A phenylalanine on a strand of the target lies in the middle of this site, with a valine-rich stretch to one side and a proline-rich tail to the other. The target is a cupin domain-containing protein from an uncultured Microbacterium species, and its partner here is a 91-residue minibinder. Nothing here is measured: structures and outcomes alike are computed predictions.

Target sequence: MRDDAPIAVTQARDRSLDLVPVVDEQIVRGQPRTGFTPVTTALGVEIGVWEMTSGAMTDVETDEVFVVVEGEGTVSVLVDGRPTESFPLAPGVVCRLTAGTTALWEIPHRLRKVYVTAAPPSP

Starting binder: DEEKERLREKKKILEEMLKKLMEIAEENGDDELYEMAKKQLDFLKKSPVNPRSQYTIKREVEYMVEEAKEKGEDGEILDDIEELLDYYDRI

This is the structural model for those sequences.
């Protein structure tokens, strides 16, 4: 995608991603892999595509909004290692993640999302 | 598992560069740089680091390096950070 074009388009559902394994410390179940790519920066944010394959993992989140574009799963808030709130994920779900939240991601097949987060700074 | 070890190695390199940025900030009385580097280091230590987080933190390190250069806070420590960035990019 060219950032200098007057209109730029990406199909998030099929954008190729390099998937890498989740490190052992984050794995809850299975052998999940994740991948991402930034797509564009605009309006002070970075917009990108992210995917997780089947399995379960924990992560510590940054400030983010995402829209699920493909797949299903659950994201849960962990407090002292225990799920407290759980939210189903499916195409069309819009979710806001708060920085510092420990989350549990449980994905039966795969989940792909478009994410929006603070743009990396430019020198 | 070679891919997992690479992610762990990248995390260690990021931690080292952030600590060095804090050293530069202390030597120069640069409270703004110190706070930026410490914020990223604190997050990195709490977070099981993944490729997307590492990409973001790496971009933050690059920004802080350029800021230090613009302020004339360069030197031996900053040169070490640039060598670590080159190594990071090769693995």
């Amino acid at each position: 995608m060219r950032d200098d074009a007057p209109i730029a388009v990406t199909q998030a559902r099929d954008r190729s991603l390099d998937l890498v394994p989740v490190v052992d410390e984050q794995i809850v179940r299975g052998q999940p892999r994740t991948g991402f790519t930034p797509v564009t920066t605009a309006l002070g944010v970075e917009i990108g595509v992210w995917e997780m394959t089947s399995g379960a993992m924990t992560d510590v989140e940054t400030d983010e909004v995402f829209v699920v574009v493909e797949g299903e799963g659950t994201v849960s808030v962990l407090v002292d290692g225990r799920p407290t709130e759980s939210f189903p994920l499916a195409p069309g779900v819009v979710c806001r993640l708060t920085a510092g939240t420990t989350a549990l991601w449980e994905i039966p097949h795969r989940l792909r999302k478009v994410y929006v987060t603070a743009a990396p700074p430019s020198p | 598992d070679e891919e997992k070890e690479r992610l762990r190695e990248k995390k260690k390199i990021l931690e080292e560069m952030l600590k060095k940025l804090m050293e530069i900030a202390e030597e120069n009385g640069d409270d703004e740089l110190y706070e930026m580097a410490k914020k990223q280091l604190d997050f990195l230590k709490k977070s099981p680091v993944n490729p997307r987080s590492q990409y973001t933190i790496k971009r933050e390190v690059e920004y802080m390096v350029e800021e230090a250069k613009e302020k004339g806070e360069d030197g031996e420590i900053l040169d070490d950070i640039e060598e670590l960035l080159d190594y990071y990019d090769r693995i």

Each variant mutates the running best, initially the starting binder, and is compared with it. Mutations carry forward only where stated.

## Position 8

Problem: Binder Arg8, in helix 1, forms a salt bridge with target Glu25. What does R8Y do?

Solution: The variant is about level in silico. Tyrosine hydrogen-bonds to Glu25 and rests against target Val23, which may offset the lost charge pair.

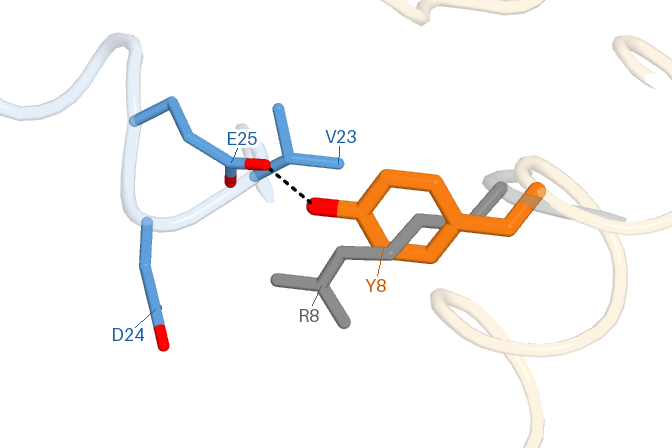
R8Y beside target Val23, Asp24 and Glu25, with the old side chain gray, the new one orange and target residues blue. Here and below, any dashes link polar atoms that lie close in one sampled model; some don't hold up in repeat predictions, and the text doesn't count them.

## Position 48

Problem: Binder Pro48, in a loop, touches target Gln26 and Val60. How does P48Q fare?

Solution: Little changes in silico. Glutamine hydrogen-bonds to the Val60 backbone, apparently an even trade for proline's packing.

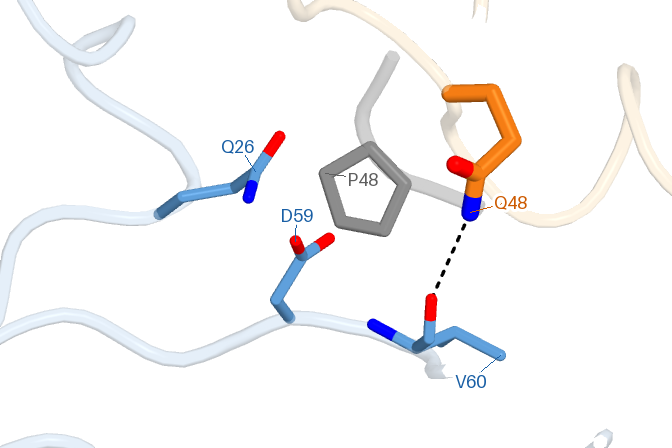
P48Q with target Gln26, Asp59 and Val60.

## Positions 47 and 66

Problem: Binder Ser47 grazes target Val60, and Glu66, in helix 3, touches target Pro123. What follows from S47L with E66Y?

Solution: The pair underperforms in silico. Leucine meets Val60 and tyrosine meets Pro123, but binder Glu60 and Tyr63 lose contacts with the tail. Either larger side chain might shift helix 3.

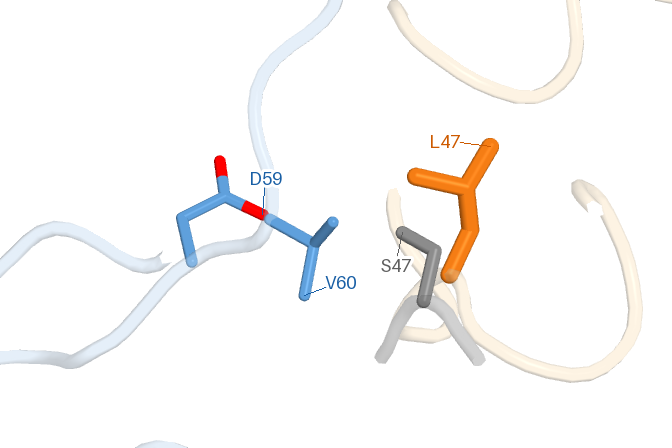
S47L with target Asp59 and Val60.

## Positions 56 and 60

Problem: In helix 3, binder Thr56 has no lasting contact and Glu60 lies against target Pro121. What about T56R with E60Y?

Solution: This variant outperforms in silico and becomes the running best. Arg56 forms a salt bridge with target Glu46, hydrogen-bonds to the Ala118 backbone and touches Pro120, while Tyr60 covers Pro121. Arginine's reach and an aromatic ring against proline are both plausible reasons, though neither is isolated.

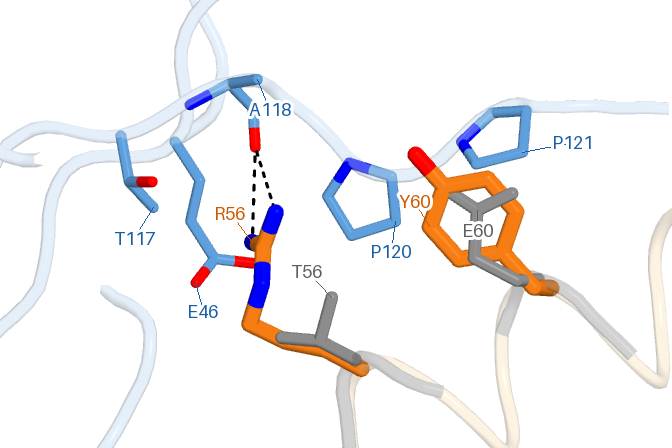
T56R and E60Y with target Glu46, Ala118, Pro120 and Pro121.

## Positions 60 and 63

Problem: Binder Tyr60 touches target Pro121, and Tyr63 spans Pro121, Ser122 and Pro123. How do Y60M and Y63Q compare?

Solution: Together they underperform in silico. Both new side chains reach only Pro121, and binder Glu66 leaves Pro123. Removing both rings probably leaves the tail less covered.

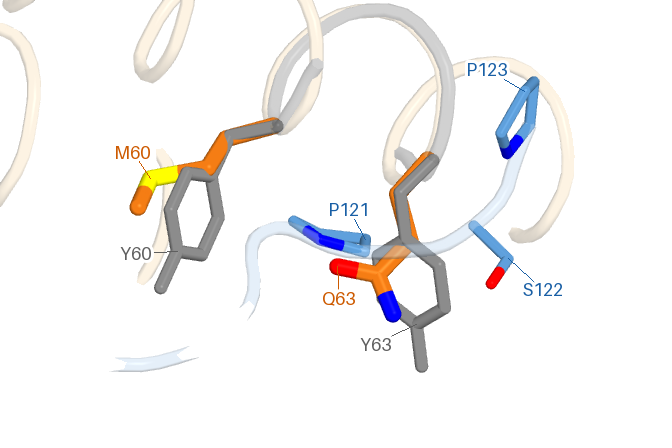
Y60M and Y63Q with target Pro121, Ser122 and Pro123.

## Position 2

Problem: Binder Glu2, in helix 1, makes no regular target contact. What is the effect of E2V?

Solution: It roughly ties in silico. Valine also stays clear of the target, which likely explains the indifference.

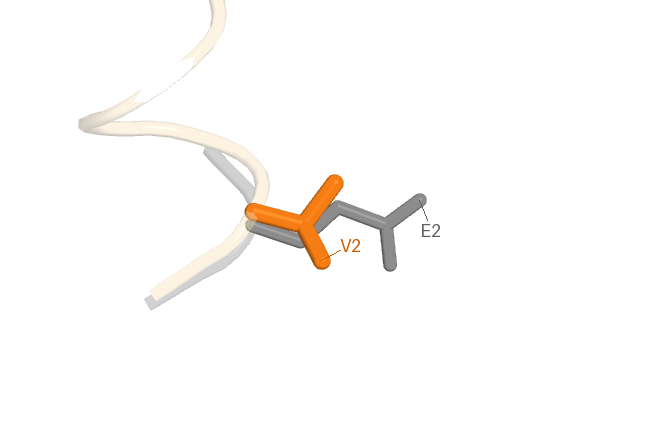
E2V, with no target residue near enough to draw.

## Positions 47 and 52

Problem: Binder Ser47 brushes target Gln26 and Val60. Arg52, in helix 3, lies against target Phe36, Trp50 and Tyr115 and pairs with Glu64, near the like-charged Lys113. What do S47E and R52E do?

Solution: In silico, the variant underperforms. Glu52 keeps Phe36 and hydrogen-bonds to Trp50, but loses Tyr115 and the salt bridge. Both glutamates sit near target Asp59, so repulsion is a likely contributor.

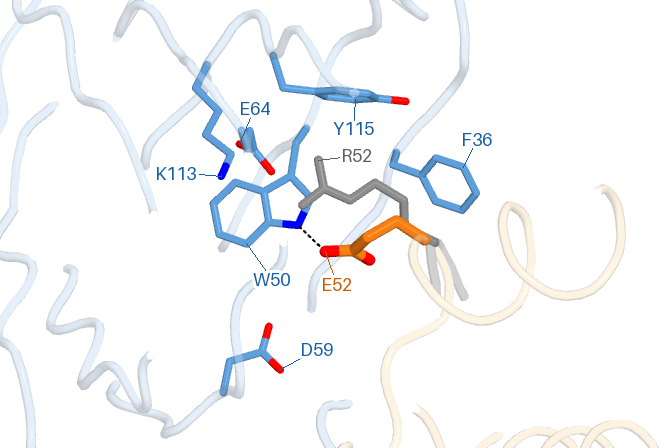
R52E with target Phe36, Trp50, Asp59, Glu64, Lys113 and Tyr115.

## Position 60

Problem: Binder Tyr60 rests on target Pro121. How does Y60I perform?

Solution: About equally in silico. Isoleucine still covers Pro121, suggesting that a ring is optional here. Binder Arg56 loses its salt bridge to target Glu46 at no evident cost.

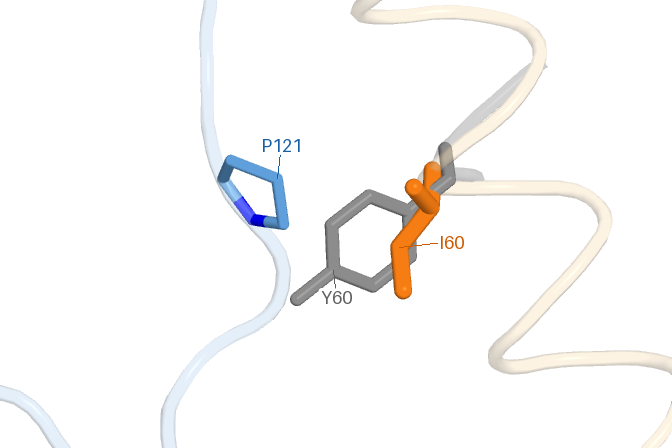
Y60I with target Pro121.

## Positions 49 and 63

Problem: Binder Val49, in the loop, touches target Val23, and Tyr63 lines the tail. What comes of V49I with Y63F?

Solution: The result is comparable in silico. Ile49 keeps Val23, and its backbone hydrogen-bonds to target Gln26. Phe63 still spans target Pro121 to Pro123, so the hydroxyl seems dispensable.

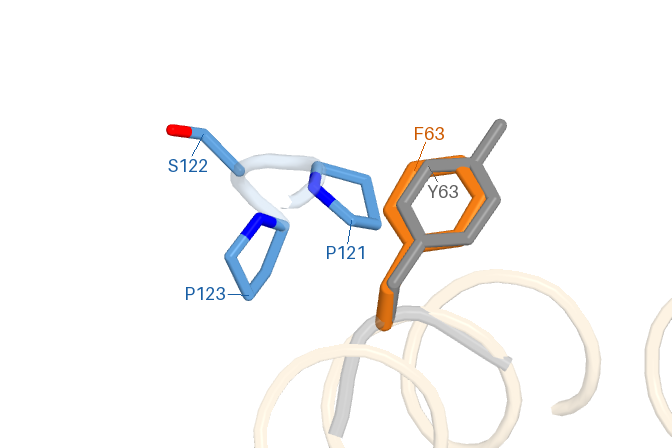
Y63F with target Pro121, Ser122 and Pro123.

## Positions 4 and 51

Problem: Binder Lys4 touches target Pro21 and Val23 and pairs with Asp24. Pro51, at the start of helix 3, meets target Val20 and Phe36. How do K4W and P51Y fare?

Solution: They underperform in silico. Trp4 spreads over target Pro21, Val22 and Val23, while Tyr51 only skims Phe36. Helix 1 loses its salt bridges to target Asp24, Glu25 and Arg33, perhaps because one or both bulky rings displace it.

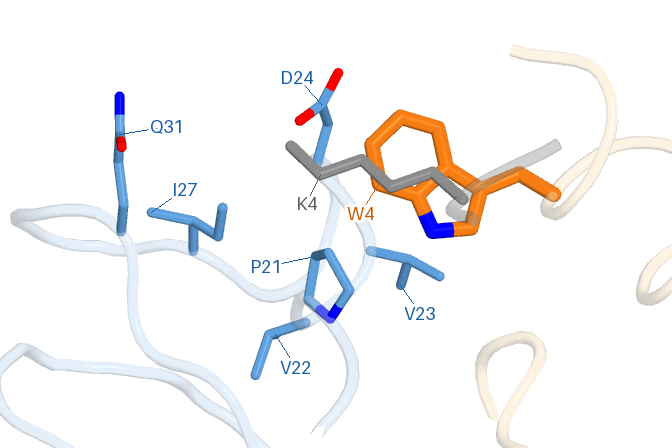
K4W with target Pro21, Val22, Val23 and Asp24.

## Position 48 again

Problem: In the running best, binder Pro48 has no persistent target contact. What does P48G do?

Solution: It outperforms by a wide margin in silico and becomes the running best. Glycine itself only brushes target Gln26 and Val60. Elsewhere, binder Leu7 gains target Val20, Arg8 gains Val23 and Asn50 hydrogen-bonds to Asp59, though some packing by helix 3 is lost. Since glutamine made little difference earlier, glycine's unusual backbone freedom may be what lets the loop and helix 1 settle.

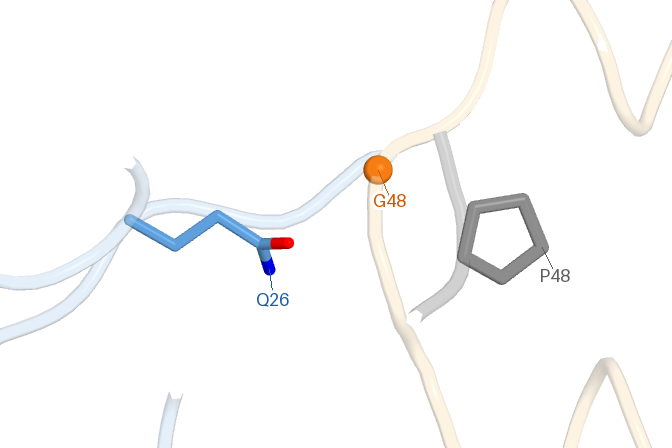
P48G with target Gln26.

## Positions 8 and 75

Problem: Binder Arg8 now touches target Val23 and pairs with Glu25, while Gly75, in a loop, has no stable contact. What about R8Y with G75P?

Solution: No clear difference emerges in silico. Tyr8 keeps only Val23 and Pro75 stays off the target, so the salt bridge appears expendable.

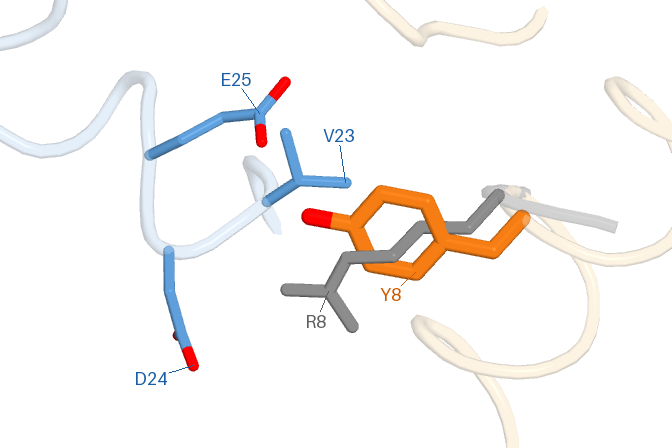
R8Y with target Val23, Asp24 and Glu25.

## Positions 50 and 59

Problem: Binder Asn50 hydrogen-bonds to target Asp59, and binder Arg59 lies along target Pro120. What follows from N50L with R59M?

Solution: The combination underperforms in silico. Binder Met59 keeps Pro120, and Leu50 touches target Val22, Met57 and Asp59. Covering a carboxylate with a side chain that cannot hydrogen-bond may be costly, although the mutations are not separated.

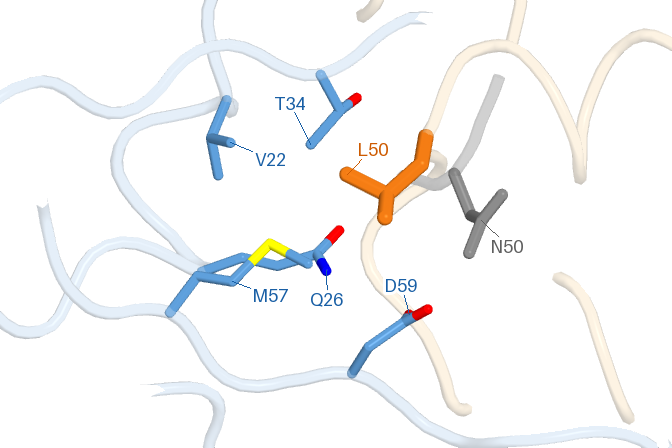
N50L with target Val22, Met57 and Asp59.

## Positions 49 and 79

Problem: Binder Val49 touches target Val23 and bonds through its backbone to Gln26. Asp79, in helix 4, has no lasting contact. How do V49A and D79S compare?

Solution: They roughly match the running best in silico. Alanine preserves both interactions, suggesting that a small side chain suffices, and Ser79 remains off the interface.

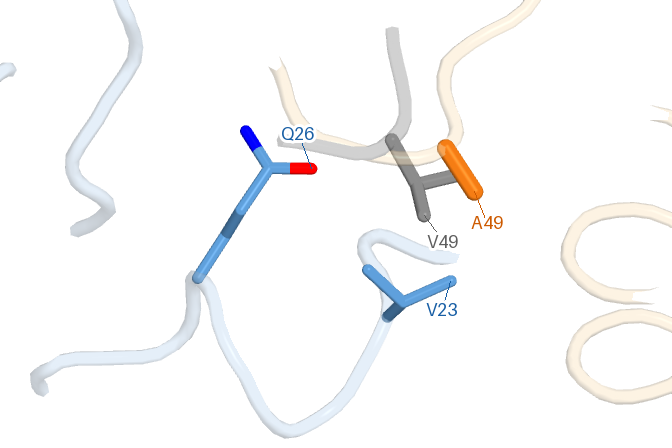
V49A with target Val23 and Gln26.

## Position 8 again

Problem: Binder Arg8 contacts target Val23 and Glu25. What does R8Y do alone in this background?

Solution: It is about even in silico. Tyrosine touches both and hydrogen-bonds to Glu25, apparently filling arginine's role without a charge.

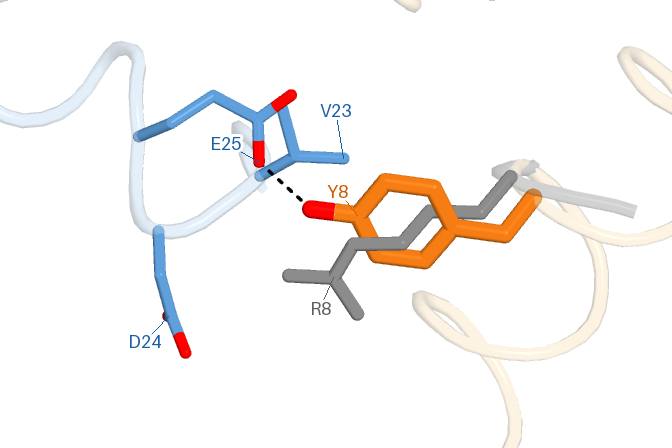
R8Y with target Val23, Asp24 and Glu25.

## Positions 59 and 70

Problem: In helix 3, binder Arg59 meets target Pro120 and Glu70 makes no regular contact. What about R59L with E70K?

Solution: In silico, the outcome hardly moves. Leucine keeps Pro120 and Lys70 stays clear, so position 59 probably contributes packing more than charge. This also hints that N50L caused the earlier drop.

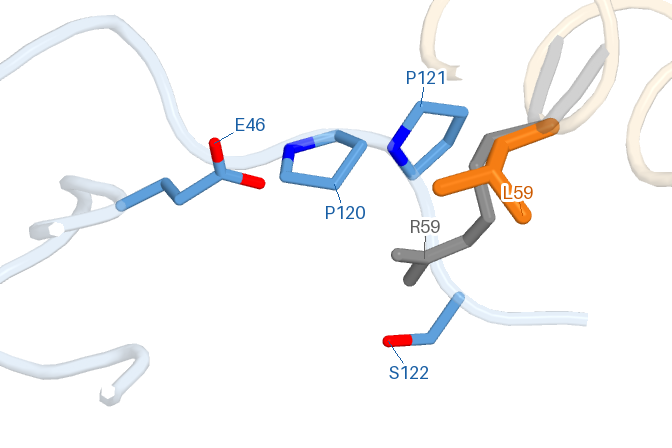
R59L with target Glu46, Pro120, Pro121 and Ser122.

## Positions 35 and 66

Problem: Binder Glu35, in helix 2, has no steady contact, and Glu66 touches target Pro123. How do E35D and E66S fare?

Solution: The variant is on par in silico. Asp35 stays off the target and serine still reaches Pro123, suggesting that this edge asks little of a side chain.

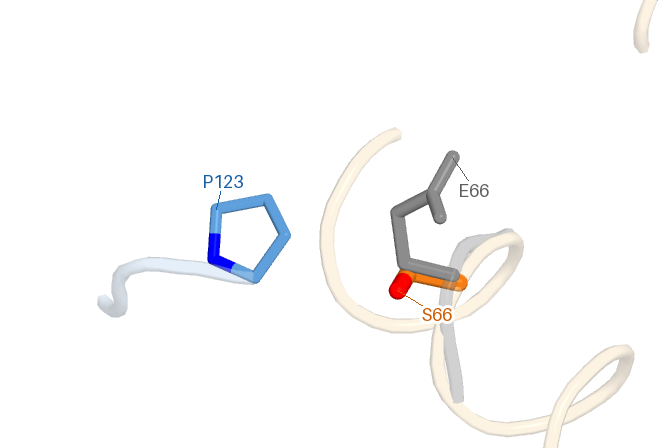
E66S with target Pro123.

## Positions 51 and 59

Problem: Binder Pro51 lightly touches target Val20, Thr34 and Phe36, and Arg59 meets Pro120. What comes of P51D with R59S?

Solution: This pair underperforms in silico. Asp51 presses against Val20 and Phe36, and Ser59 keeps Pro120. A charge on a nonpolar patch, or thinner coverage of the proline, could be responsible. Binder Tyr55 also loses its hydrogen bond to target Glu46, but the R59L variant tolerates that loss.

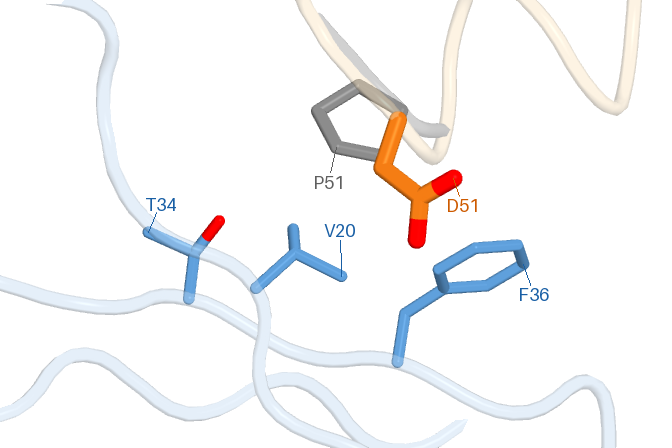
P51D with target Val20, Thr34 and Phe36.

## What the target wants

The overall best design carries T56R, E60Y and P48G. It far outperforms the starting binder in silico, with a confidently predicted interface.

Final binder: DEEKERLREKKKILEEMLKKLMEIAEENGDDELYEMAKKQLDFLKKSGVNPRSQYRIKRYVEYMVEEAKEKGEDGEILDDIEELLDYYDRI

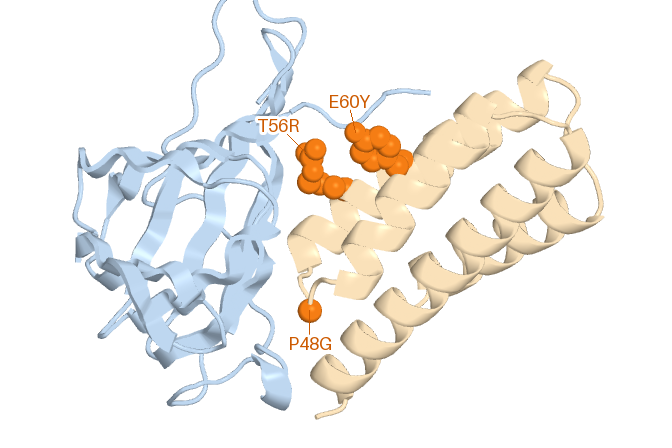
The final complex, with the target pale blue, the binder pale orange and side chains that differ from the start as orange spheres.

In helix 1, the predictions favor Glu3 and Lys4 opposite target Arg33 and Asp24, with Leu7 against Val20 and either arginine or tyrosine at position 8 beside Val23. In the loop, they favor glycine at 48, a small or medium nonpolar residue at 49, and polar Asn50 facing target Asp59.

In helix 3, they favor keeping Pro51, Arg52 and Tyr55 around target Phe36, with Arg52 paired to Glu64 and Arg56 reaching the Ala118 backbone. The target's proline-rich tail is best served by hydrocarbon surface: arginine or leucine at binder position 59, tyrosine or isoleucine at 60, and an aromatic ring at 63.

The changes to avoid come from paired mutations, so individual blame is uncertain. The predictions disfavor acids at binder positions 47, 51 and 52, bulky rings at 4 and 51, leucine at 50, enlarging 47 and 66 together, and removing both rings from the binder face that meets the tail.